The site on this target, a MIP18 family-like domain-containing protein from Secundilactobacillus, poses a mixed chemical problem. Its largely helical surface sets positively charged arginines and a polar glutamine among nonpolar methionine, proline, isoleucine and leucine side chains. A binder has to cover the nonpolar atoms while leaving the polar groups either a partner or access to water. The binder here is a nanobody of 117 residues. None of the designs has been made or assayed, and all structures and binding effects are predictions.

Target sequence: MTDETLLKAIQDQLQTVYEPQLMVDVYNLGLIYDITVAAGHCYITMTLPSMGCGCVPQVTDNVQQVCNQVDGISQTTVAVVWQPAWTPAKMNRIARITMQTNRG

Starting nanobody sequence: QVQLVESGGGLVQSGDSLRLSCTASGRSIRDLVMGWYRQAPGKRRELVADIEKDGDIDYADSVKGRFTISRDNTKDTVYLQMNSLKPEDTAVYYCNAFAYETIDTYWGKGTQVTVSS

Predicted starting complex, target first:
Amino acid sequence: MTDETLLKAIQDQLQTVYEPQLMVDVYNLGLIYDITVAAGHCYITMTLPSMGCGCVPQVTDNVQQVCNQVDGISQTTVAVVWQPAWTPAKMNRIARITMQTNRG
Amino acid sequence: QVQLVESGGGLVQSGDSLRLSCTASGRSIRDLVMGWYRQAPGKRRELVADIEKDGDIDYADSVKGRFTISRDNTKDTVYLQMNSLKPEDTAVYYCNAFAYETIDTYWGKGTQVTVSS
């Protein structure tokens, strides 16, 4: 049985990683497609808004770092996928409101 | 390009109602998220309510049960019915529009709502 407490802690850490062009976290933007934990190893499947931003290494390194800080996680693998393509409709309410309050 | 014009603000007493309107021009609101934000002096702008293009609505906890947002796509207008007003509702109220496809944000100039005790 997957530990719901461990998953919640990973989700909270992902909310500290910002996508640099939108200045909203990767979790609320809907960029995280899957989180799987097995035997202390965290597997993140994620995307980014655009292949061309040059930010992929920075964002993925930050994701790995914050997930490794969770008690019970010894290592993290981050896989970036481009299908399905991210669209702004994947943002949740928090992301959209954050954009409105950050920008004005 | 979207231009938003608010109306309906004013000075009222605690317990009164007001209805705000926001009319858009430049494009149809059919494909926009429409919303109301407010800013009191010395405070950050905060969400009051928004309504998705499919009609899904979200309210700030402080206004639930008292305020109602609605949209009329045929008139390109969004409304905020504000009932049981309290002095803490005093703020400038801003109409907001968001376009998902372009990640564009549009703001009205705001309308003052003042609630005296």
């Amino acid at each position: 049985m997957t530990d719901e407490t461990l998953l919640k802690a990973i989700q909270d850490q992902l909310q500290t990683v910002y996508e640099p062009q939108l200045m909203v976290d990767v979790y609320n933007l809907g960029l995280i497609y899957d989180i799987t934990v097995a035997a202390g190893h965290c597997y993140i499947t994620m995307t980014l808004p655009s292949m061309g931003c040059g930010c992929v290494p920075q964002v993925t390194d930050n994701v790995q770092q914050v997930c490794n800080q969770v008690d019970g996680i010894s290592q993290t693998t981050v896989a970036v996928v481009w299908q399905p393509a991210w669209t702004p409709a994947k943002m949740n309410r928090i992301a959209r409101i954050t954009m409105q309050t950050n920008r004005g | 390009q979207v231009q938003l014009v608010e109306s309906g603000g004013g000075l009222v007493q605690s317990g009164d109602s007001l209805r705000l309107s926001c009319t858009a021009s430049g494009r149809s609101i059919r494909d926009l998220v429409m919303g109301w934000y407010r800013q009191a002096p010395g405070k950050r702008r905060e969400l009051v309510a928004d309504i998705e293009k499919d009609g899904d609505i979200d309210y700030a906890d402080s206004v639930k049960g008292r305020f109602t947002i609605s949209r009329d796509n045929t008139k390109d207008t969004v409304y905020l019915q504000m009932n049981s007003l309290k002095p803490e509702d005093t703020a400038v109220y801003y109409c907001n529009a968001f376009a998902y496809e372009t990640i564009d944000t549009y703001w009205g100039k705001g309308t003052q709502v003042t609630v005296s005790s």

Residues are numbered sequentially along each chain, not by an antibody scheme. Mutations are always in the nanobody. Each candidate is built on, and compared with, the working design, which is the best so far and initially the starting sequence.

## Candidate 1

Tyrosine is put in place of Asp58 in CDR2, and glutamine in place of Ile103 in CDR3. Asp58 forms a salt bridge with target Arg93, while Ile103 lies against target Leu22, Pro88 and Met99 and hydrogen-bonds through the backbone to target Arg103. Should both mutations be adopted, the target is predicted to be held more weakly. No reliable binding geometry emerges. A polar amide may suit the nonpolar patch poorly, but the two effects cannot be separated.

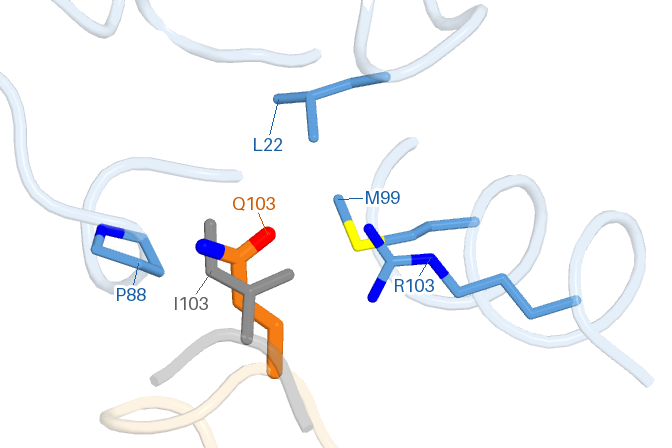
Glutamine in place of Ile103 near target Leu22, Pro88, Met99 and Arg103, with the old side chain gray, the new one orange and target residues blue. Only one of the repeated predictions is pictured each time, with dashes for its possible hydrogen bonds; the description keeps to bonds found in a majority of the models.

## Candidate 2

Glycine in place of Asp58 removes the side chain that pairs with target Arg93. With it, the nanobody is predicted to grip the target about as well, and the working design stands. Gly58 only grazes that arginine, and some contacts of binder Tyr37 and Ile103 disappear. This salt bridge appears dispensable, perhaps because water competes for it.

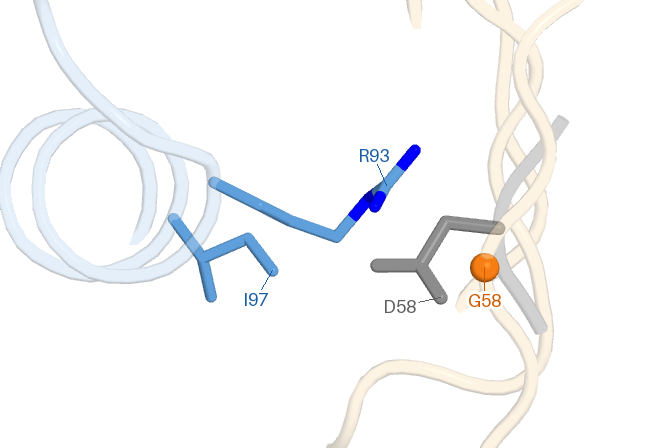
Glycine in place of Asp58, with target Arg93 and Ile97.

## Candidate 3

This candidate has leucine in place of Phe98, a CDR3 residue resting on target Met91, Arg96, Met99 and Gln100. The predicted verdict is an impaired binder. Its position on the target is uncertain. Leucine is still nonpolar, but its shorter, branched shape may fit this surface less well.

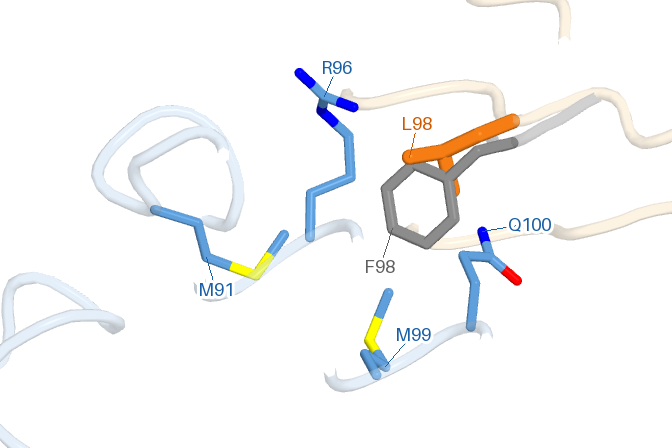
Leucine in place of Phe98, with target Met91, Arg96, Met99 and Gln100.

## Candidate 4

Methionine in place of Phe98 alters the same contact with target Met91, Arg96, Met99 and Gln100. Should it be adopted, the target is expected to be held about equally tightly, so Phe98 stays. Met98 retains only target Arg96. Binder Asp50 and Asp58 lose salt bridges, while Asp50 and Glu52 settle against target Arg93 and Tyr37 reaches target Thr101. A flexible, unbranched chain may allow a compensating adjustment that leucine does not.

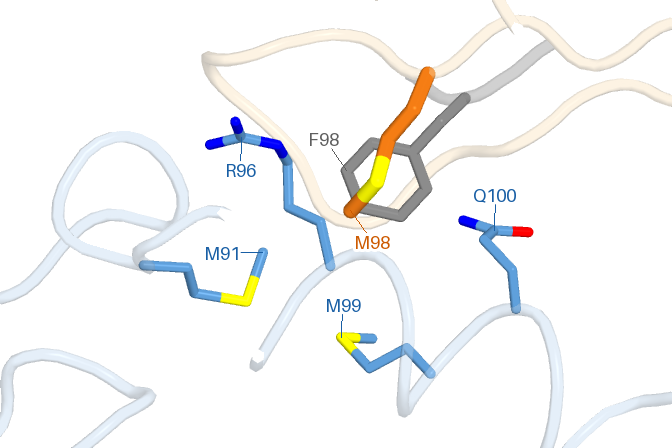
Methionine in place of Phe98, with target Met91, Arg96, Met99 and Gln100.

## Candidate 5

The mutation is tryptophan in place of Tyr100, whose CDR3 side chain covers target Pro88, Ala89, Met91 and Arg96 and hydrogen-bonds to that arginine. With tryptophan, the modelled grip is worse. The complex has no dependable arrangement, possibly because the larger ring system is hard to accommodate.

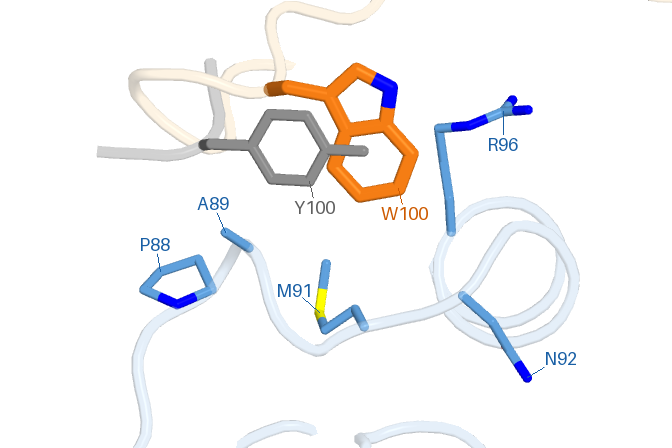
Tryptophan in place of Tyr100, with target Pro88, Ala89, Met91, Asn92 and Arg96.

## Candidate 6

Leucine in place of Phe98 is combined with valine in place of Ile103. The original residues both touch target Met99, from the Met91 and Leu22 sides respectively. The computed verdict is an impaired binder, with no trustworthy placement. Leu98 is unfavorable alone, so little can be inferred about valine.

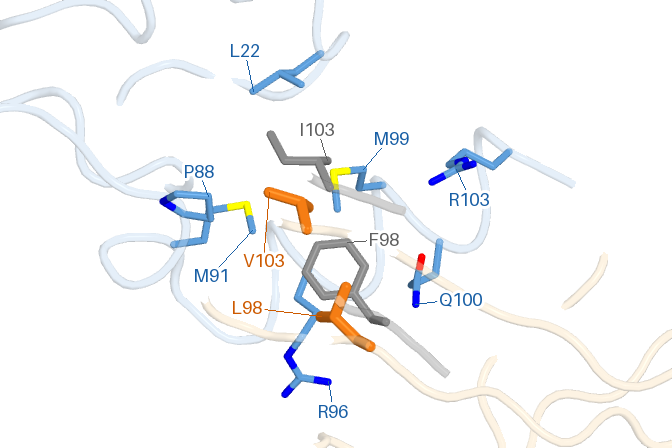
Valine in place of Ile103 and leucine in place of Phe98, with target Leu22, Pro88, Met91 and Met99.

## Candidate 7

This candidate carries glycine in place of Asp50, tyrosine in place of Asp58, histidine in place of Phe98 and lysine in place of Ile103. The CDR2 aspartates pair with target Arg96 and Arg93 respectively, and the CDR3 residues cover the patch around target Met99. Should these be adopted, the target is predicted to be held far more weakly. The binding mode is unresolved. Losing acids and adding a lysine plausibly suits an arginine-rich site badly, though no mutation is isolated.

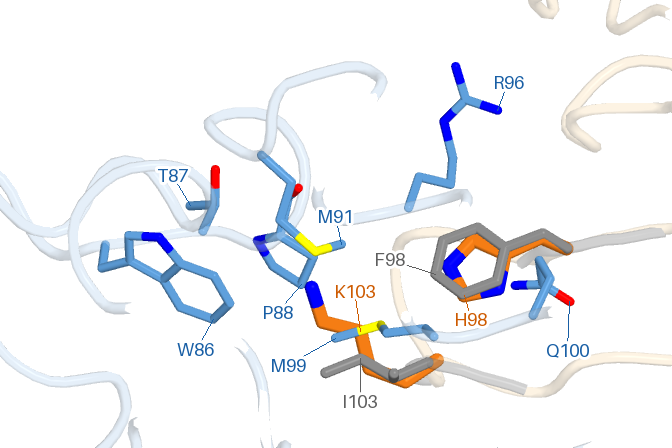
Lysine in place of Ile103 and histidine in place of Phe98, laid onto the earlier design's pose near target Pro88, Met91, Arg96 and Met99.

## Candidate 8

The mutations are tyrosine in place of Asp58, leucine in place of Tyr59, aspartate in place of Phe98 and alanine in place of Ile103. Tyr59 has no stable contact, Asp58 meets target Arg93, and the others flank target Met99. With this set, the predicted grip is far worse. No convincing complex results, and the loss of nonpolar bulk from CDR3 is one likely contributor.

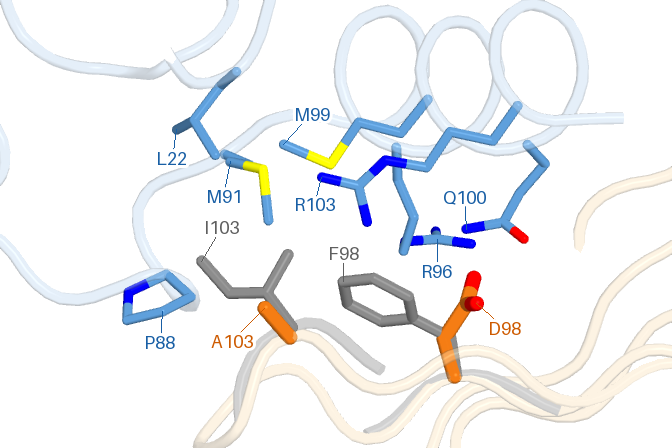
Alanine in place of Ile103 and aspartate in place of Phe98, laid onto the earlier design's pose near target Leu22, Pro88, Met91 and Met99.

## Candidate 9

Isoleucine in place of Asp50, the partner of target Arg96, accompanies asparagine in place of the non-contacting Tyr59. The predicted verdict is a severely impaired binder, which cannot be placed reliably. The arginine may miss its countercharge, or removing the tyrosine may disturb the nanobody itself.

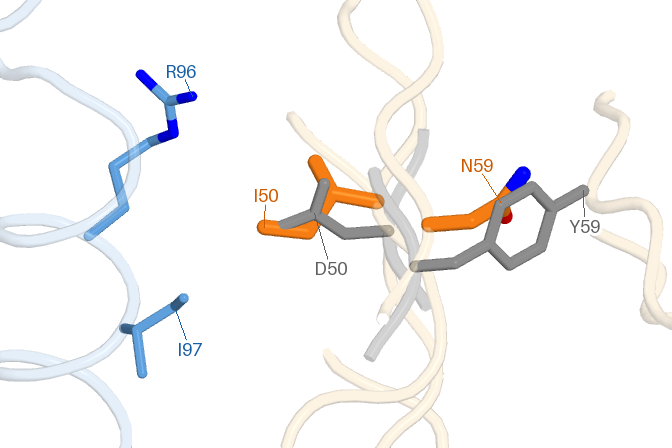
Isoleucine in place of Asp50 and asparagine in place of Tyr59, with target Arg96 and Ile97.

## Candidate 10

This candidate has tyrosine in place of Val33, leucine in place of Asn96, isoleucine in place of Phe98 and asparagine in place of Thr105. Val33, in CDR1, touches target Arg96. The others surround target Gln100, to which Asn96 and Thr105 hydrogen-bond. Should all be adopted, the target is expected to be held more weakly. The geometry is uncertain, but disrupting the glutamine's partners could contribute.

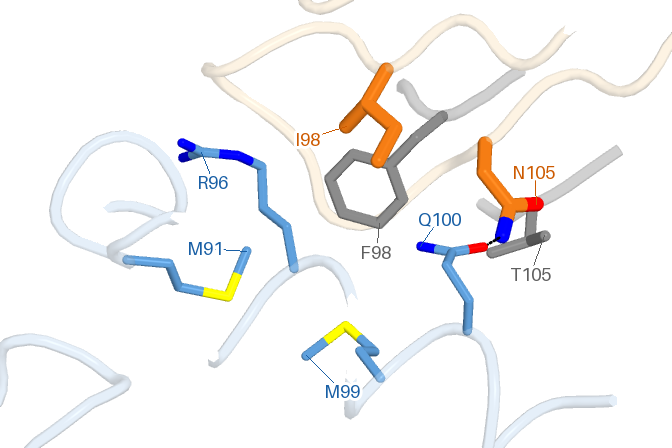
Isoleucine in place of Phe98 and asparagine in place of Thr105, with target Met91, Arg96, Met99 and Gln100.

## Candidate 11

Valine in place of Tyr100 removes the ring that spans target Pro88, Ala89, Met91 and Arg96, along with its hydrogen bond. With valine, the nanobody is predicted to grip the target far better, and this becomes the working design.

Val100 touches only target Pro88. Binder Glu52 gains a salt bridge to target Arg93 and Tyr37 reaches target Thr101. Val33 loosens from target Arg96, Asp50 trades that arginine for Arg93, and Asp58 loses its salt bridge. Taken with the tryptophan result, this suggests that a large ring here hinders the seating of the wider interface, despite its own contacts.

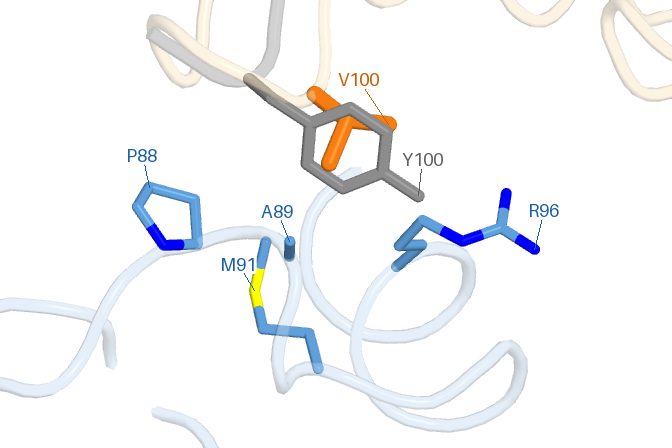
Valine in place of Tyr100, with target Pro88, Ala89, Met91 and Arg96.

## Candidate 12

CDR2 receives leucine in place of Ile57, which brushes target Arg93, and asparagine in place of Asp58, which rests against it. The computed verdict is an equivalent binder, and the pair is not retained. Both contacts persist, again suggesting that position 58 needs no charge.

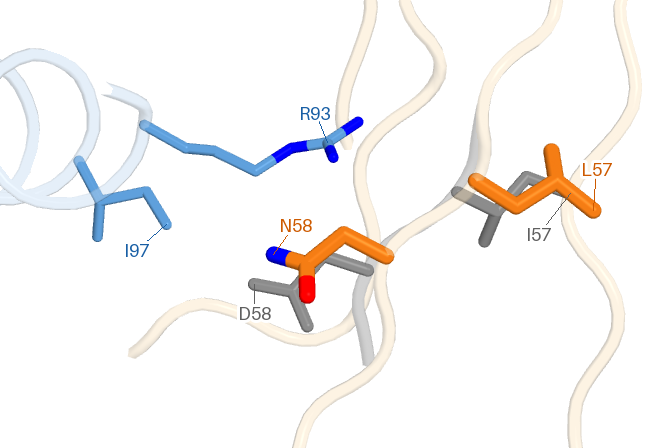
Asparagine in place of Asp58 and leucine in place of Ile57, with target Arg93 and Ile97.

## Candidate 13

CDR3 receives lysine in place of Glu101, which skims target Pro88, and glutamate in place of Thr105, which hydrogen-bonds to target Gln100. Should both be adopted, the target is predicted to be held far more weakly. No reliable geometry is obtained. Glutamate may be too long to replace the hydroxyl, or lysine may be repelled by the basic site.

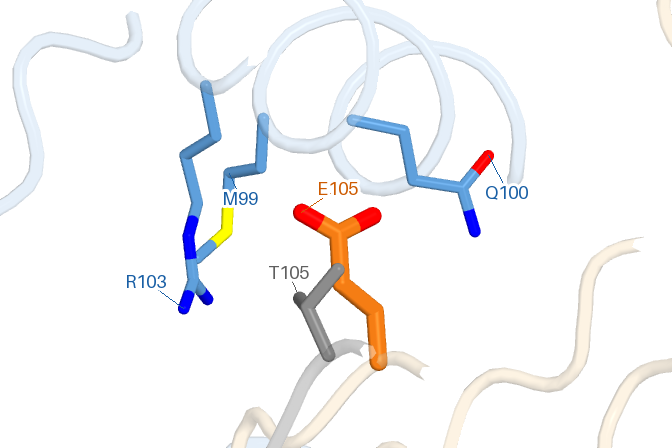
Glutamate in place of Thr105, with target Met99, Gln100 and Arg103.

## Candidate 14

The mutations are methionine in place of Val33, proline in place of Asp50, leucine in place of Ile57 and tyrosine in place of Glu101. Asp50 forms a salt bridge with target Arg93, and the others lightly touch target Arg96, Arg93 and Pro88 respectively. With these, the modelled grip is worse.

Met33 lies against target Arg96, Ile97 and Gln100, Tyr101 meets target Ala89, and Leu57 makes a backbone hydrogen bond to target Arg93. Pro50 cannot keep the salt bridge, however, and binder Glu52, Asp56 and Leu47 lose contacts. The added packing may not repay the weakened network around target Arg93.

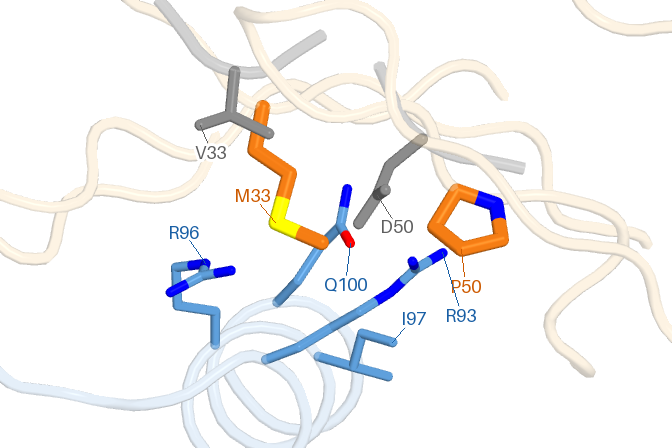
Methionine in place of Val33 and proline in place of Asp50, with target Arg93, Arg96, Ile97 and Gln100.

## Candidate 15

Leucine in place of Ile103, which now touches target Pro88 and Met99, is paired with serine in place of Asp104, which has no lasting contact. The predicted verdict is an improved binder, and both mutations enter the working design.

Leu103 additionally reaches target Leu22 and Met91 and makes a backbone hydrogen bond to target Arg103. Ser104 grazes that arginine, and binder Trp107 meets target Gly104. Branching farther from the backbone may let leucine fill the nonpolar patch better, although serine could share the credit.

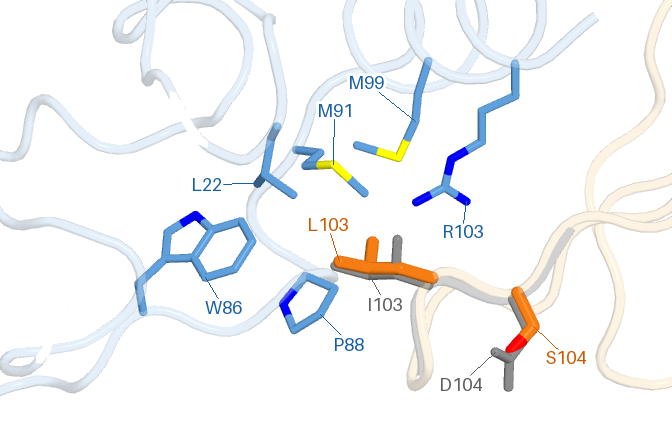
Leucine in place of Ile103 and serine in place of Asp104, with target Leu22, Pro88, Met91, Met99 and Arg103.

## Candidate 16

This candidate has proline in place of Ser28, arginine in place of Lys53, leucine in place of Ile57 and asparagine in place of Asp58. Ser28 (CDR1) and Lys53 (CDR2) make no steady contact, while the others border target Arg93. Should these be adopted, the target is expected to be held more tightly, and all are carried forward. The contacts are unchanged and do not explain the gain. Since Leu57 with Asn58 is neutral in candidate 12, an indirect effect on loop shape from the other mutations is possible.

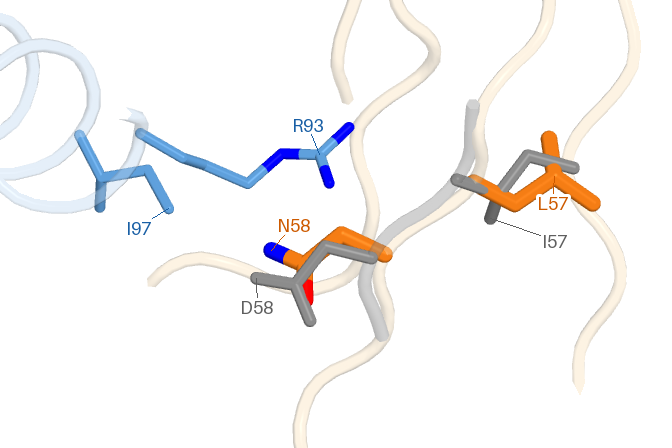
Asparagine in place of Asp58 and leucine in place of Ile57, with target Arg93 and Ile97.

## Candidate 17

The mutations are leucine in place of Asn58, phenylalanine in place of Val100, tyrosine in place of Glu101 and serine in place of Thr105. Asn58 touches target Arg93, Val100 and Glu101 adjoin target Pro88, and Thr105 both packs against and hydrogen-bonds to target Gln100 and Arg103. With this set, the predicted grip is far worse.

Phe100 extends to target Met91 and Arg96, and binder Val33 and Asp50 regain their starting contacts with that arginine. Ser105 keeps only the bond to target Gln100, and Leu103 loses target Leu22. A ring at position 100 may restore the earlier seating, though the loss of threonine's contacts could matter too.

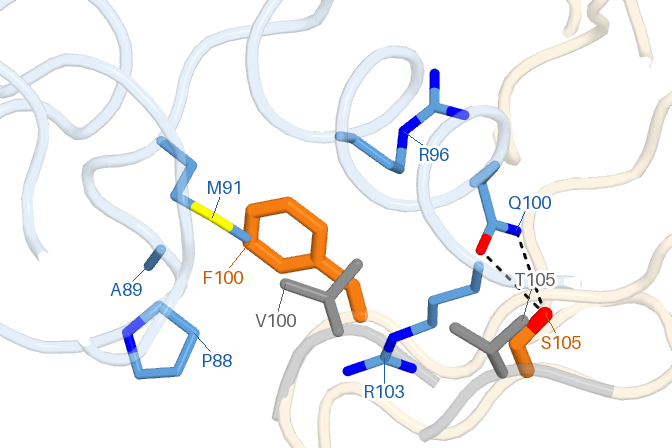
Phenylalanine in place of Val100 and serine in place of Thr105, with target Pro88, Met91, Arg96, Gln100 and Arg103.

## Candidate 18

Valine in place of Ile29 shortens a CDR1 residue with no stable target contact. The computed verdict is an equivalent binder, and Ile29 stays. Valine also makes no steady contact, which probably explains the indifference.

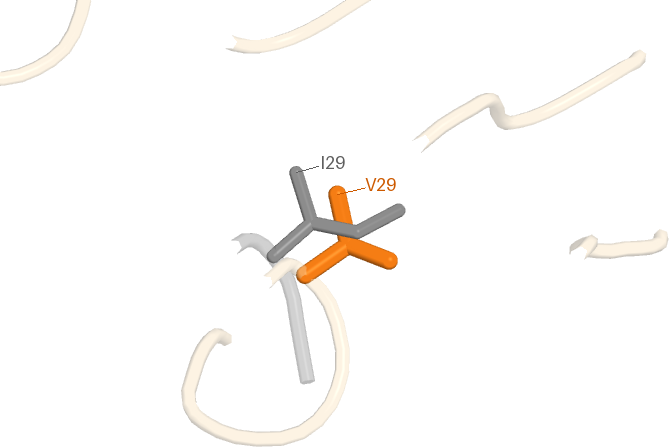
Valine in place of Ile29, with no target residue near enough to be drawn.

## Candidate 19

This candidate has isoleucine in place of Leu57 and aspartate in place of each of Asn58, Glu101 and Ser104. The first two border target Arg93, while Glu101 and Ser104 brush target Pro88 and Arg103 respectively. Should these be adopted, the target is predicted to be held far more weakly, so the working design stands.

Asp58 touches target Arg93 without forming a salt bridge, and Asp104 makes no steady contact. Binder Leu103 loses target Leu22, and Thr105 no longer packs against target Arg103. The added charges find no partners and may unsettle CDR3, but no single cause is established.

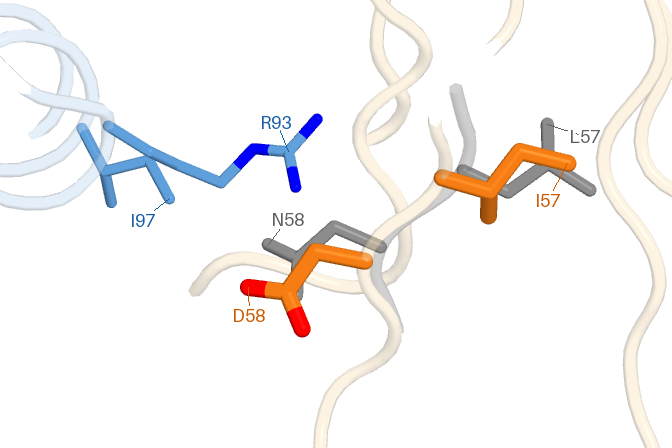
Aspartate in place of Asn58 and isoleucine in place of Leu57, with target Arg93 and Ile97.

## What the predictions favor

The best design overall is candidate 16, which combines Val100, Leu103 and Ser104 with Pro28, Arg53, Leu57 and Asn58. It is predicted to bind far better than the starting nanobody, with a confidently modelled interface.

Final nanobody sequence: QVQLVESGGGLVQSGDSLRLSCTASGRPIRDLVMGWYRQAPGKRRELVADIERDGDLNYADSVKGRFTISRDNTKDTVYLQMNSLKPEDTAVYYCNAFAVETLSTYWGKGTQVTVSS

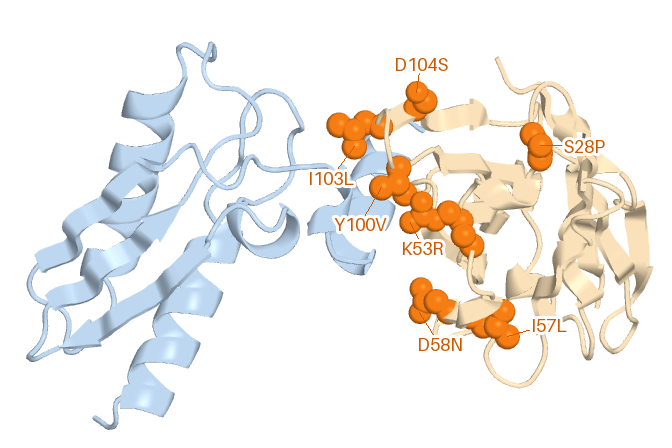
The final complex, with the target pale blue, the binder pale orange and side chains that differ from the start shown as orange spheres.

The predictions favor nonpolar CDR3 side chains of the proper shape over the target's Leu22, Pro88, Met91 and Met99. Binder position 98 suits phenylalanine and tolerates methionine. Position 100 suits a small valine, the clearest single gain, and position 103 suits leucine, tested alongside Ser104.

The polar contacts sit around this patch. Binder Asp50, Glu52 and Asp56 pair with target Arg93, and Glu52 also with target Arg96. Binder Asn96 and Thr105 supply neutral hydrogen-bonding groups for target Gln100, with Thr105 also engaging target Arg103. Framework Tyr37, Arg45, Leu47 and Trp107, never mutated here, pack along the target from Ile97 to Gly104.

The predictions disfavor leucine at binder position 98 and large rings at 100. Less certainly, because these mutations occur only in combinations, they disfavor polar or shortened side chains at 103, replacement of Asp50 or Thr105, and extra acids that lack a partner, even against this positively charged site.